Engineer: A glutamine on one of the target's strands sits ringed by nanobody side chains. The target is a DUF5666 domain-containing protein from an unclassified Brevundimonas, possibly just one domain of it.

Target sequence: MTLRFGPAAFAFGAVAVVATAAAAHHGWSSYDAERTMRPTAQVIESSWGSPHGAIVIAIDGQRWDVVLAPVTRMQTRGLAQADIAVGRTVTVEGYPRRDGTREIRAERIIAGDKTVELR

Starting nanobody: QVQLVESGGGVVQPGRSLRLSCAASGSTSSIFLMGWYRQAPGKQRELVASIKVSDGSTNYADSVKGRFTISRDNSKNTMYLQMNSLKPEDTAVYYCYALALRSATPGYQSLDIYWGQGTQVTVSS

Predicted structure:
Amino acid sequence: MTLRFGPAAFAFGAVAVVATAAAAHHGWSSYDAERTMRPTAQVIESSWGSPHGAIVIAIDGQRWDVVLAPVTRMQTRGLAQADIAVGRTVTVEGYPRRDGTREIRAERIIAGDKTVELR
Amino acid sequence: QVQLVESGGGVVQPGRSLRLSCAASGSTSSIFLMGWYRQAPGKQRELVASIKVSDGSTNYADSVKGRFTISRDNSKNTMYLQMNSLKPEDTAVYYCYALALRSATPGYQSLDIYWGQGTQVTVSS
Repeated sequence: MTLRFGPAAFAFGAVAVVATAAAAHHGWSSYDAERTMRPTAQVIESSWGSPHGAIVIAIDGQRWDVVLAPVTRMQTRGLAQADIAVGRTVTVEGYPRRDGTREIRAERIIAGDKTVELR
Repeated sequence: QVQLVESGGGVVQPGRSLRLSCAASGSTSSIFLMGWYRQAPGKQRELVASIKVSDGSTNYADSVKGRFTISRDNSKNTMYLQMNSLKPEDTAVYYCYALALRSATPGYQSLDIYWGQGTQVTVSS
């Protein structure tokens, strides 16, 4: 399929982006900031793309999704795609979902000797 | 699919050594990395050590650096964890794990994770 609608992104790509951000993203309030999690684990799944980067890690044998930040924010703050490649060991500091879903929204990520703020 | 079989756990006194083994079988050509997690009673499962298949590079938890050594015998698809200077804090169930490549495209990578059954290590006087 050719991307005939890429430019159509255009006129109101901002509207679609706003609607996507409002509808698809859980706000920070859906995460329990009173329950900080700081796991260190190897990345078993890595996504570097829109609307946010994401990884999967194993905590106590269970898959946990980790919501990171938009790629442009991560790059500006010094995180490269290779820093979160599968097999890399990272420490994530963030908050789990209030509804019990195995998902952390990361406030920061530590990869090697880098600490990158994601909020 | 990959099967992992651990051996070498047991009860030892503080300061002694143990060597754990993990033998991999099945579809082992896709294994990217092998390693060990451990879980002490009432604690979360934590990464102990890992080794990449491609270049032998290793990673260790700070709590075991200098005391534990991970190694792999490529000809036998067997990984080892040499545990020296054992402490009561090392008491845990140790789980062998393997990461096998599932997908790698630009912008997206994924691994399958396989676990062994676990082997108990108890360090006590």

How do they meet?

Analyst: Every structure and binding effect here is computed, and none is measured. Numbering runs sequentially along each chain, without an antibody scheme. That glutamine is target Gln42, which hydrogen-bonds with binder Ser50 and Tyr97 and lies against binder Leu33 and Leu47. The binder's CDR3 loop runs along a target strand, where its Gly107, Gln109 and Leu111 form backbone hydrogen bonds with target Trp48, Ser46 and Ile44, respectively.

Engineer: The first trial combines L33S in CDR1 with L111V. Leu33 rests on target Gln42, and Leu111 touches target Val86 besides bonding to Ile44. What happens?

Analyst: The variant is predicted to bind far worse than the start, and it has no reliable pose. Both side chains shrink, so lost packing is plausible, but this trial cannot separate them.

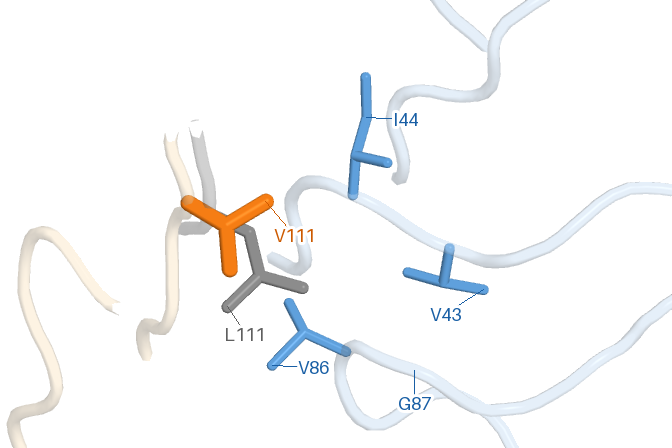
L111V is shown near target Ile44 and Val86, with the old side chain gray, the new one orange and target residues blue. These views use one predicted model apiece and draw its polar contacts as dashes; only those that persist from model to model count as bonds in the text.

Engineer: What about L33S alone, changing only the leucine against target Gln42?

Analyst: That is predicted to be severely damaging too, with no dependable placement. In the starting design's setting, serine apparently cannot make up for the leucine's packing.

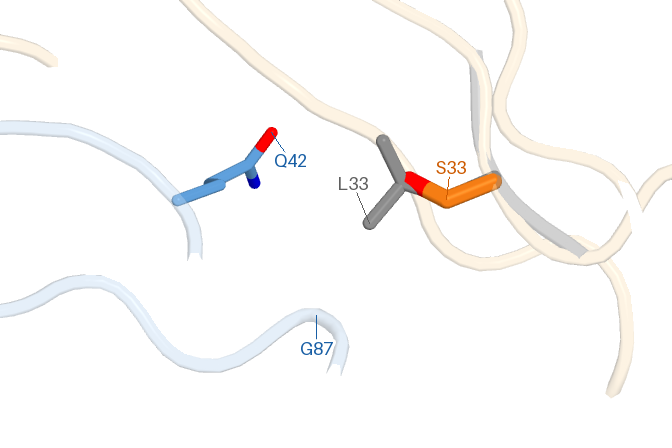
L33S is laid onto the earlier pose beside target Gln42 and Gly87.

Engineer: Next come F32W and Q109I. Binder Phe32 grazes target Val86 and Gly87. Binder Gln109 bonds to the backbones of target Ser46 and Val86 and lies against Ala85 and Val86.

Analyst: The pair is predicted to bind much worse, and no clear pose emerges. Isoleucine lacks glutamine's hydrogen-bonding amide, while tryptophan adds bulk. Either could be responsible.

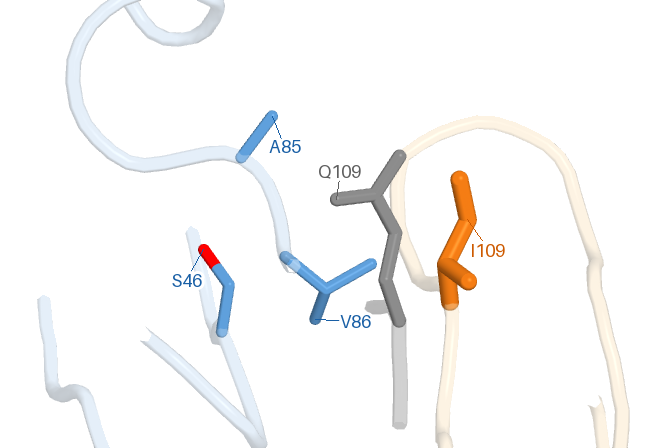
Q109I is overlaid on the earlier pose with target Ser46, Ala85 and Val86.

Engineer: And F32Y with G107Q? That changes the same lightly touching phenylalanine, plus the glycine bonded to target Trp48.

Analyst: This design is predicted to bind worse. Its placement is uncertain, so contacts cannot explain the decline or assign it to either substitution.

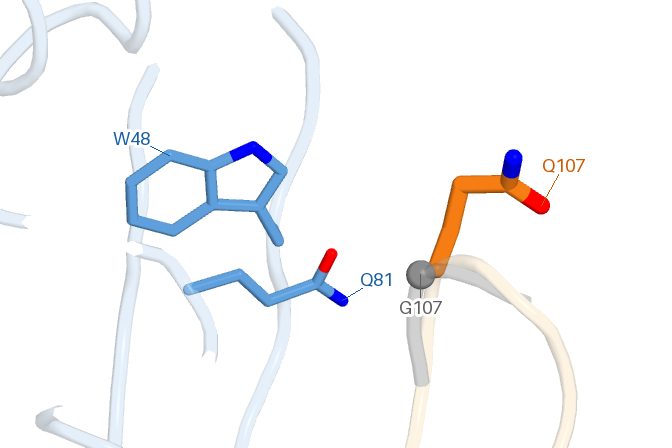
G107Q appears with target Trp48 and Gln81.

Engineer: L33I and Y97R both alter neighbors of target Gln42, the leucine that presses on it and the tyrosine that hydrogen-bonds to it. How do they fare?

Analyst: Together they are predicted to be highly damaging, leaving no trustworthy pose. Isoleucine branches closer to the backbone, and arginine replaces a rigid ring with a flexible, charged chain. Either might spoil the fit around the glutamine.

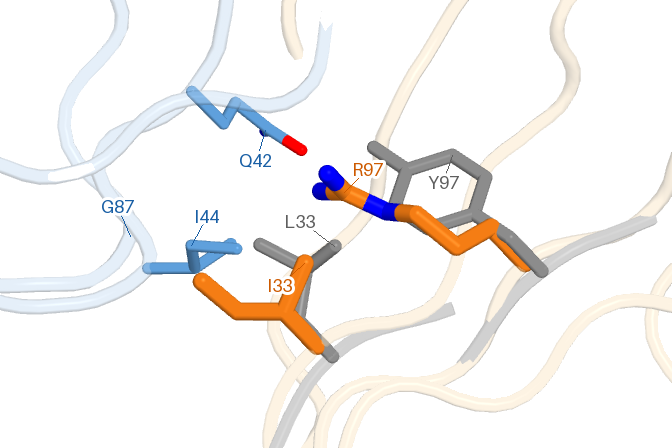
L33I and Y97R are laid onto the earlier pose near target Gln42, Ile44 and Gly87.

Engineer: Now F32Y comes with L99I. Binder Phe32 skims target Val86 and Gly87, and Leu99 in CDR3 leans on target Ile44.

Analyst: The combination is predicted to bind far worse, without a settled pose. An added hydroxyl and a moved branch look like modest changes, and there are no contacts to show which matters.

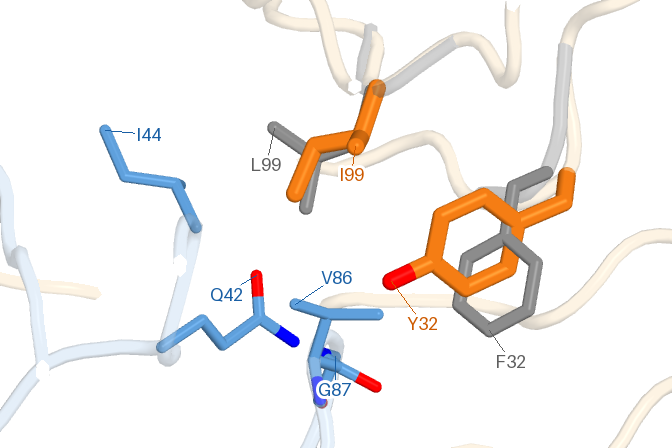
F32Y and L99I are overlaid on the earlier pose with target Gln42, Ile44, Val86 and Gly87.

Engineer: What does R102D do? Binder Arg102 forms a salt bridge with target Glu45, but also sits near the like charge of target Arg63.

Analyst: Reversing the charge is predicted to be very damaging, and the binder cannot be placed reliably. Losing the bridge and bringing an acid toward Glu45 probably outweighs any relief near Arg63.

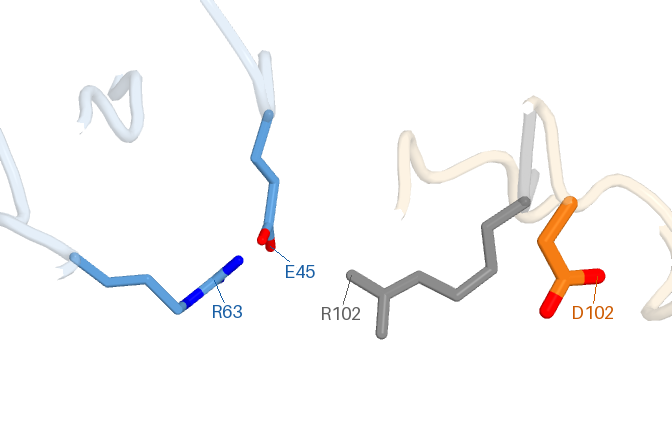
R102D is set on the earlier pose with target Glu45 and Arg63.

Engineer: G107F puts a ring on the glycine whose backbone pairs with target Trp48. What follows?

Analyst: It is predicted to be tolerated, with binding about unchanged. The backbone bond survives and Phe107 lies against Trp48. The pose shifts, bringing binder Phe32 against target Gly87, and binder Tyr37 against target Asp60 and Gly61. There seems to be room for a side chain, though the added contacts bring no clear gain. The start remains the running best.

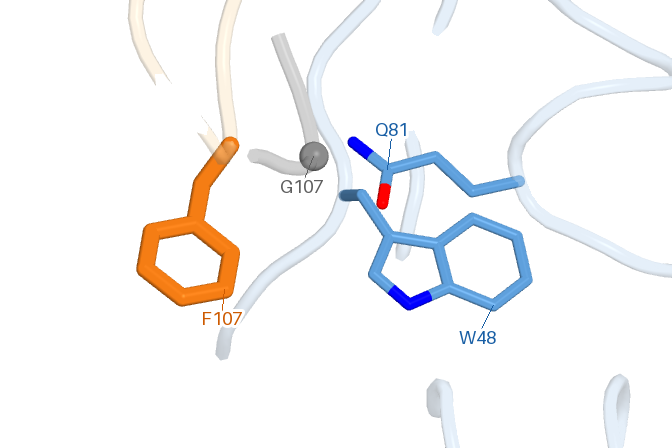
G107F is shown by target Trp48 and Gln81, with the old binder laid onto the new pose.

Engineer: How about Y97W and L111F? The tyrosine bonds to target Gln42, and the leucine pairs with target Ile44 while touching Val86.

Analyst: That variant is predicted to bind much worse, with no convincing pose. Tryptophan removes the tyrosine's hydroxyl, and both substitutions add bulk, so a lost bond or crowding could explain it.

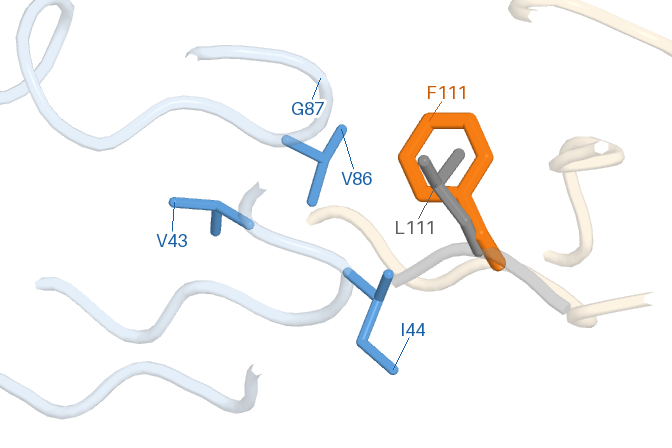
L111F is laid onto the earlier pose among target Val43, Ile44, Val86 and Gly87.

Engineer: Then there are K52I and S110A. Lys52 in CDR2 has no lasting target contact, and binder Ser110 rests on target Glu45.

Analyst: This pair is predicted to bind better, and both carry forward into the running best. Ala110 still touches Glu45, while Ile52 finds no steady partner. Binder Ile113 gains packing against target Ile44, and binder Tyr108 stops packing against Glu45 but keeps its hydrogen bond. Both substitutions reduce polarity, which may lower the cost of shedding water, but neither can be credited alone.

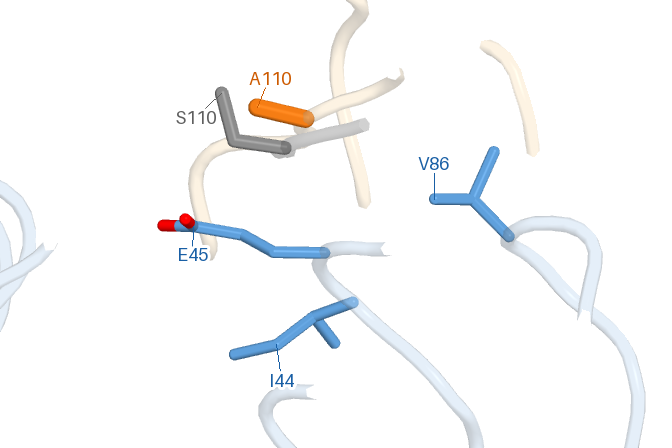
S110A is shown near target Ile44, Glu45 and Val86, with the old binder laid onto the new pose.

Engineer: On that design, what do G107P and Q109T do? The glycine pairs with target Trp48. The glutamine pairs with target Ser46, and both touches and hydrogen-bonds to Val86.

Analyst: They are predicted to be strongly damaging, and the pose is unresolved. Proline has no backbone NH and restricts the chain's shape, which could upset strand pairing. Threonine may also be too short to stand in for glutamine.

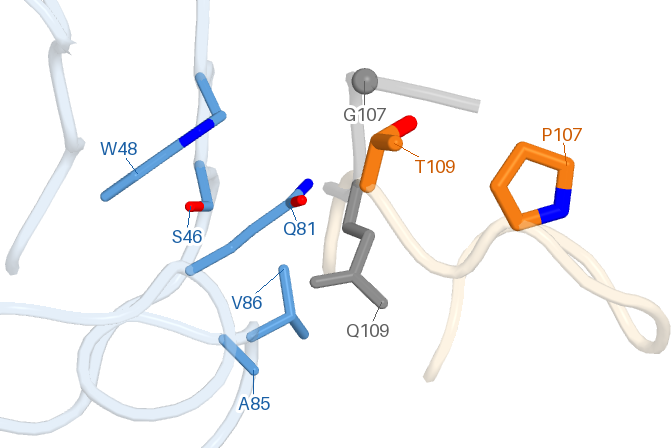
G107P and Q109T appear with target Ser46, Trp48, Ala85 and Val86.

Engineer: Take F32I with V53I. In the running best, Phe32 lies against target Val86, while Val53 has no regular contact with the target.

Analyst: The result is predicted to bind worse. Neither isoleucine holds a steady target contact, although binder Leu111 gains packing on target Ile44. The lost Val86 contact may matter in this combination, but so may an indirect effect of V53I.

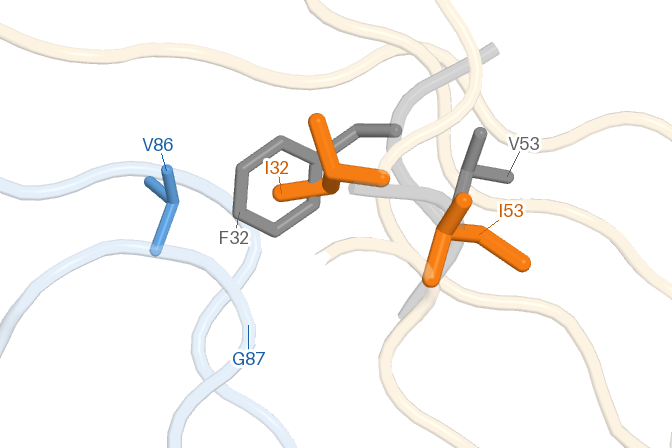
F32I and V53I are drawn with target Val86 and Gly87.

Engineer: What of Y108L with Q109I? Binder Tyr108 hydrogen-bonds to target Glu45 and rests on Ser47, while its neighbor Gln109 holds target Ser46 and Val86.

Analyst: It is predicted to bind far worse than the running best, and no credible pose appears. Neither replacement side chain can hydrogen-bond, which suggests that this stretch needs polar groups at one or both positions.

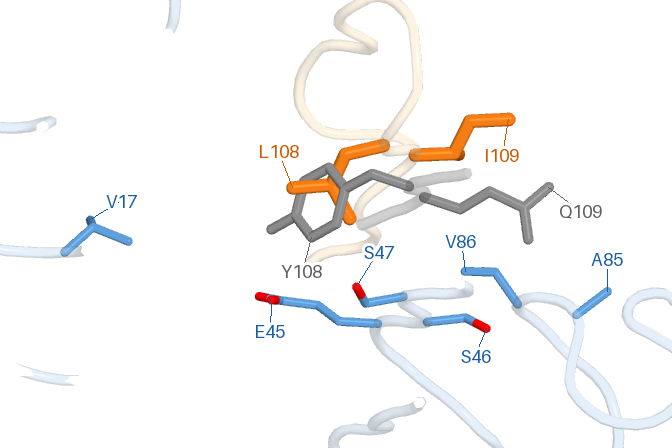
Y108L and Q109I are shown with target Glu45, Ser46, Ser47 and Val86.

Engineer: Another trial joins F32I and L111V. Both old residues touch target Val86, and Leu111 also pairs with the backbone of target Ile44.

Analyst: These are predicted to be advantageous, and both join the running best. Ile32 touches Val86. Val111 keeps the backbone bond and nestles against both Ile44 and Val86. Binder Leu33 gains contact with target Gly87, while binder Leu99 leaves Ile44. Valine favors extended strands and may suit this pairing. Still, each substitution also occurs in a losing pair, so the benefit seems to depend on the surrounding residues.

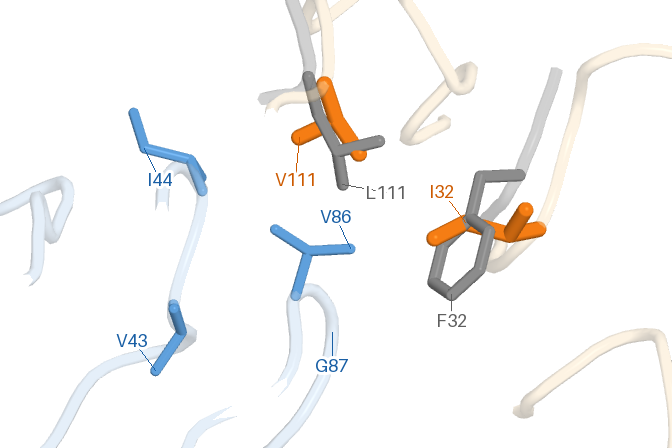
F32I and L111V appear among target Val43, Ile44, Val86 and Gly87.

Engineer: From there, how do Y108T and A110M fare? The tyrosine bonds to target Glu45 and touches Ser47, and the alanine sits against Glu45.

Analyst: They are predicted to be severely damaging, with no reliable placement. Threonine has a hydroxyl but lacks tyrosine's reach, and methionine may overfill the alanine's space.

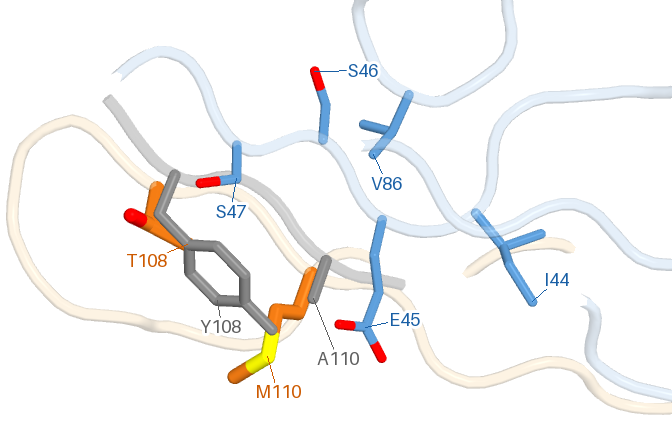
Y108T and A110M are overlaid on the earlier pose near target Ile44, Glu45 and Ser47.

Engineer: And L99I with A110V? Binder Leu99 now only brushes target Gln42 and Gly87, and binder Ala110 still meets target Glu45.

Analyst: This variant is predicted to bind much worse, and its pose is uncertain. Valine could crowd the paired strands, but L99I also belongs to an earlier losing pair and could contribute.

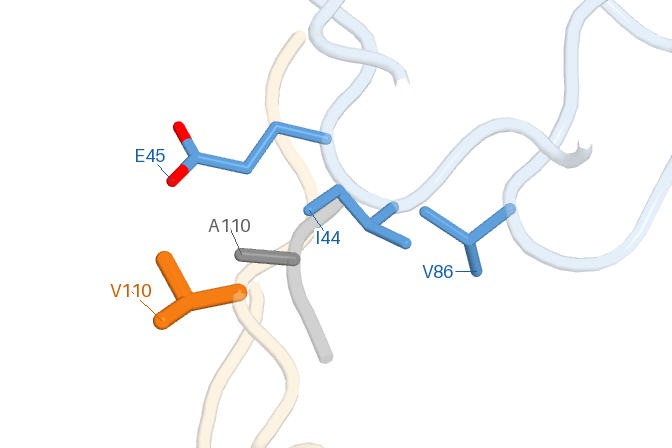
A110V is laid onto the earlier pose beside target Ile44, Glu45 and Val86.

Engineer: Consider L33F and A110L. Binder Leu33 lies against target Gln42 and Gly87, and the alanine against target Glu45.

Analyst: The pair is predicted to be highly damaging, with no clear bound arrangement. Crowding is plausible at either site. Every trial that enlarges Ala110 fares badly, though always alongside another substitution.

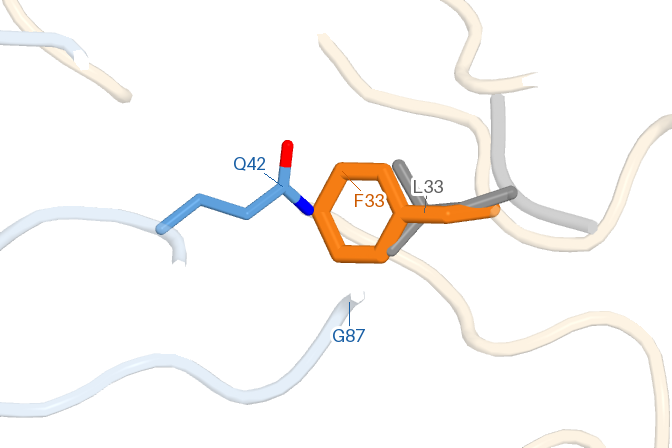
L33F is drawn with target Gln42 and Gly87.

Engineer: What does L33S do on this running best, where the leucine touches target Gln42 and Gly87?

Analyst: Here it is predicted to bind better, and it is kept. The pose shifts and Ser33 hydrogen-bonds to Gln42. Binder Leu99 settles against that glutamine, while binder Ser50 loses its bond to it and binder Asn59 loses its bond to target Thr89. The same substitution is predicted to be very damaging in the starting design, with or without L111V. The accumulated changes presumably permit a pose in which serine's hydroxyl is useful.

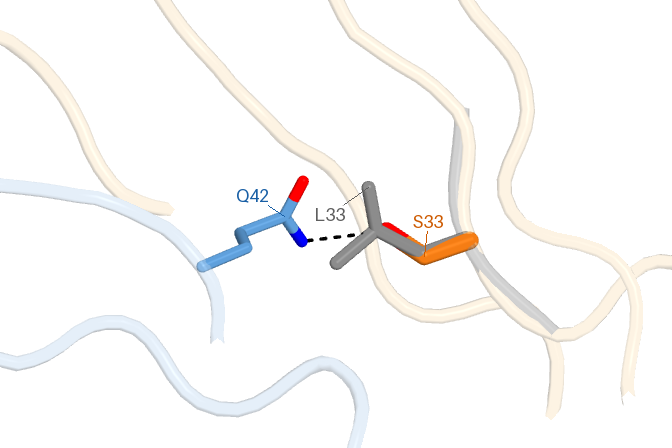
L33S is shown beside target Gln42, with the old binder laid onto the new pose.

Engineer: Which design is best overall?

Analyst: The one carrying F32I, L33S, K52I, S110A and L111V. It is predicted to bind far better than the start, and its interface is modelled with confidence.

Final sequence: QVQLVESGGGVVQPGRSLRLSCAASGSTSSIISMGWYRQAPGKQRELVASIIVSDGSTNYADSVKGRFTISRDNSKNTMYLQMNSLKPEDTAVYYCYALALRSATPGYQAVDIYWGQGTQVTVSS

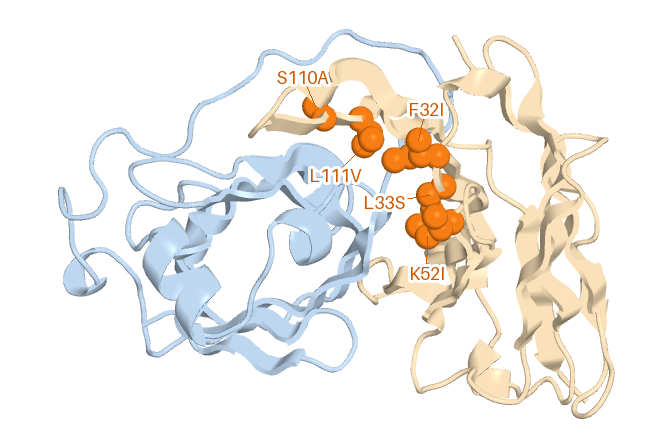
The whole final complex shows the target in pale blue and the binder in pale orange, with side chains that differ from the start as orange spheres.

Engineer: So what does this target want from a binder?

Analyst: The predictions favor a CDR3 that pairs through its backbone at positions 107, 109 and 111 with target Trp48, Ser46 and Ile44. Along that binder stretch, they favor polar reach at Tyr108 and Gln109, for target Glu45 and the Val86 backbone, and a small residue at 110. Compact hydrophobic side chains at binder 32, 111 and 113 cover target Val86 and Ile44. Target Gln42 takes hydrogen bonds from binder Tyr97 and, in the final setting, Ser33, with Leu99 alongside. The binder's framework adds Gln44 and Arg45 against target Asp60.

They disfavor an acid at binder 102, even though the starting salt bridge is not among the final contacts. With less certainty, because the substitutions come in pairs, they disfavor proline at 107, bulk at 110 or 111, and replacing Tyr97, Leu99, Tyr108 or Gln109. At binder 33 the preference depends on the rest of the design, so a rejected substitution can deserve another look once its neighbors change.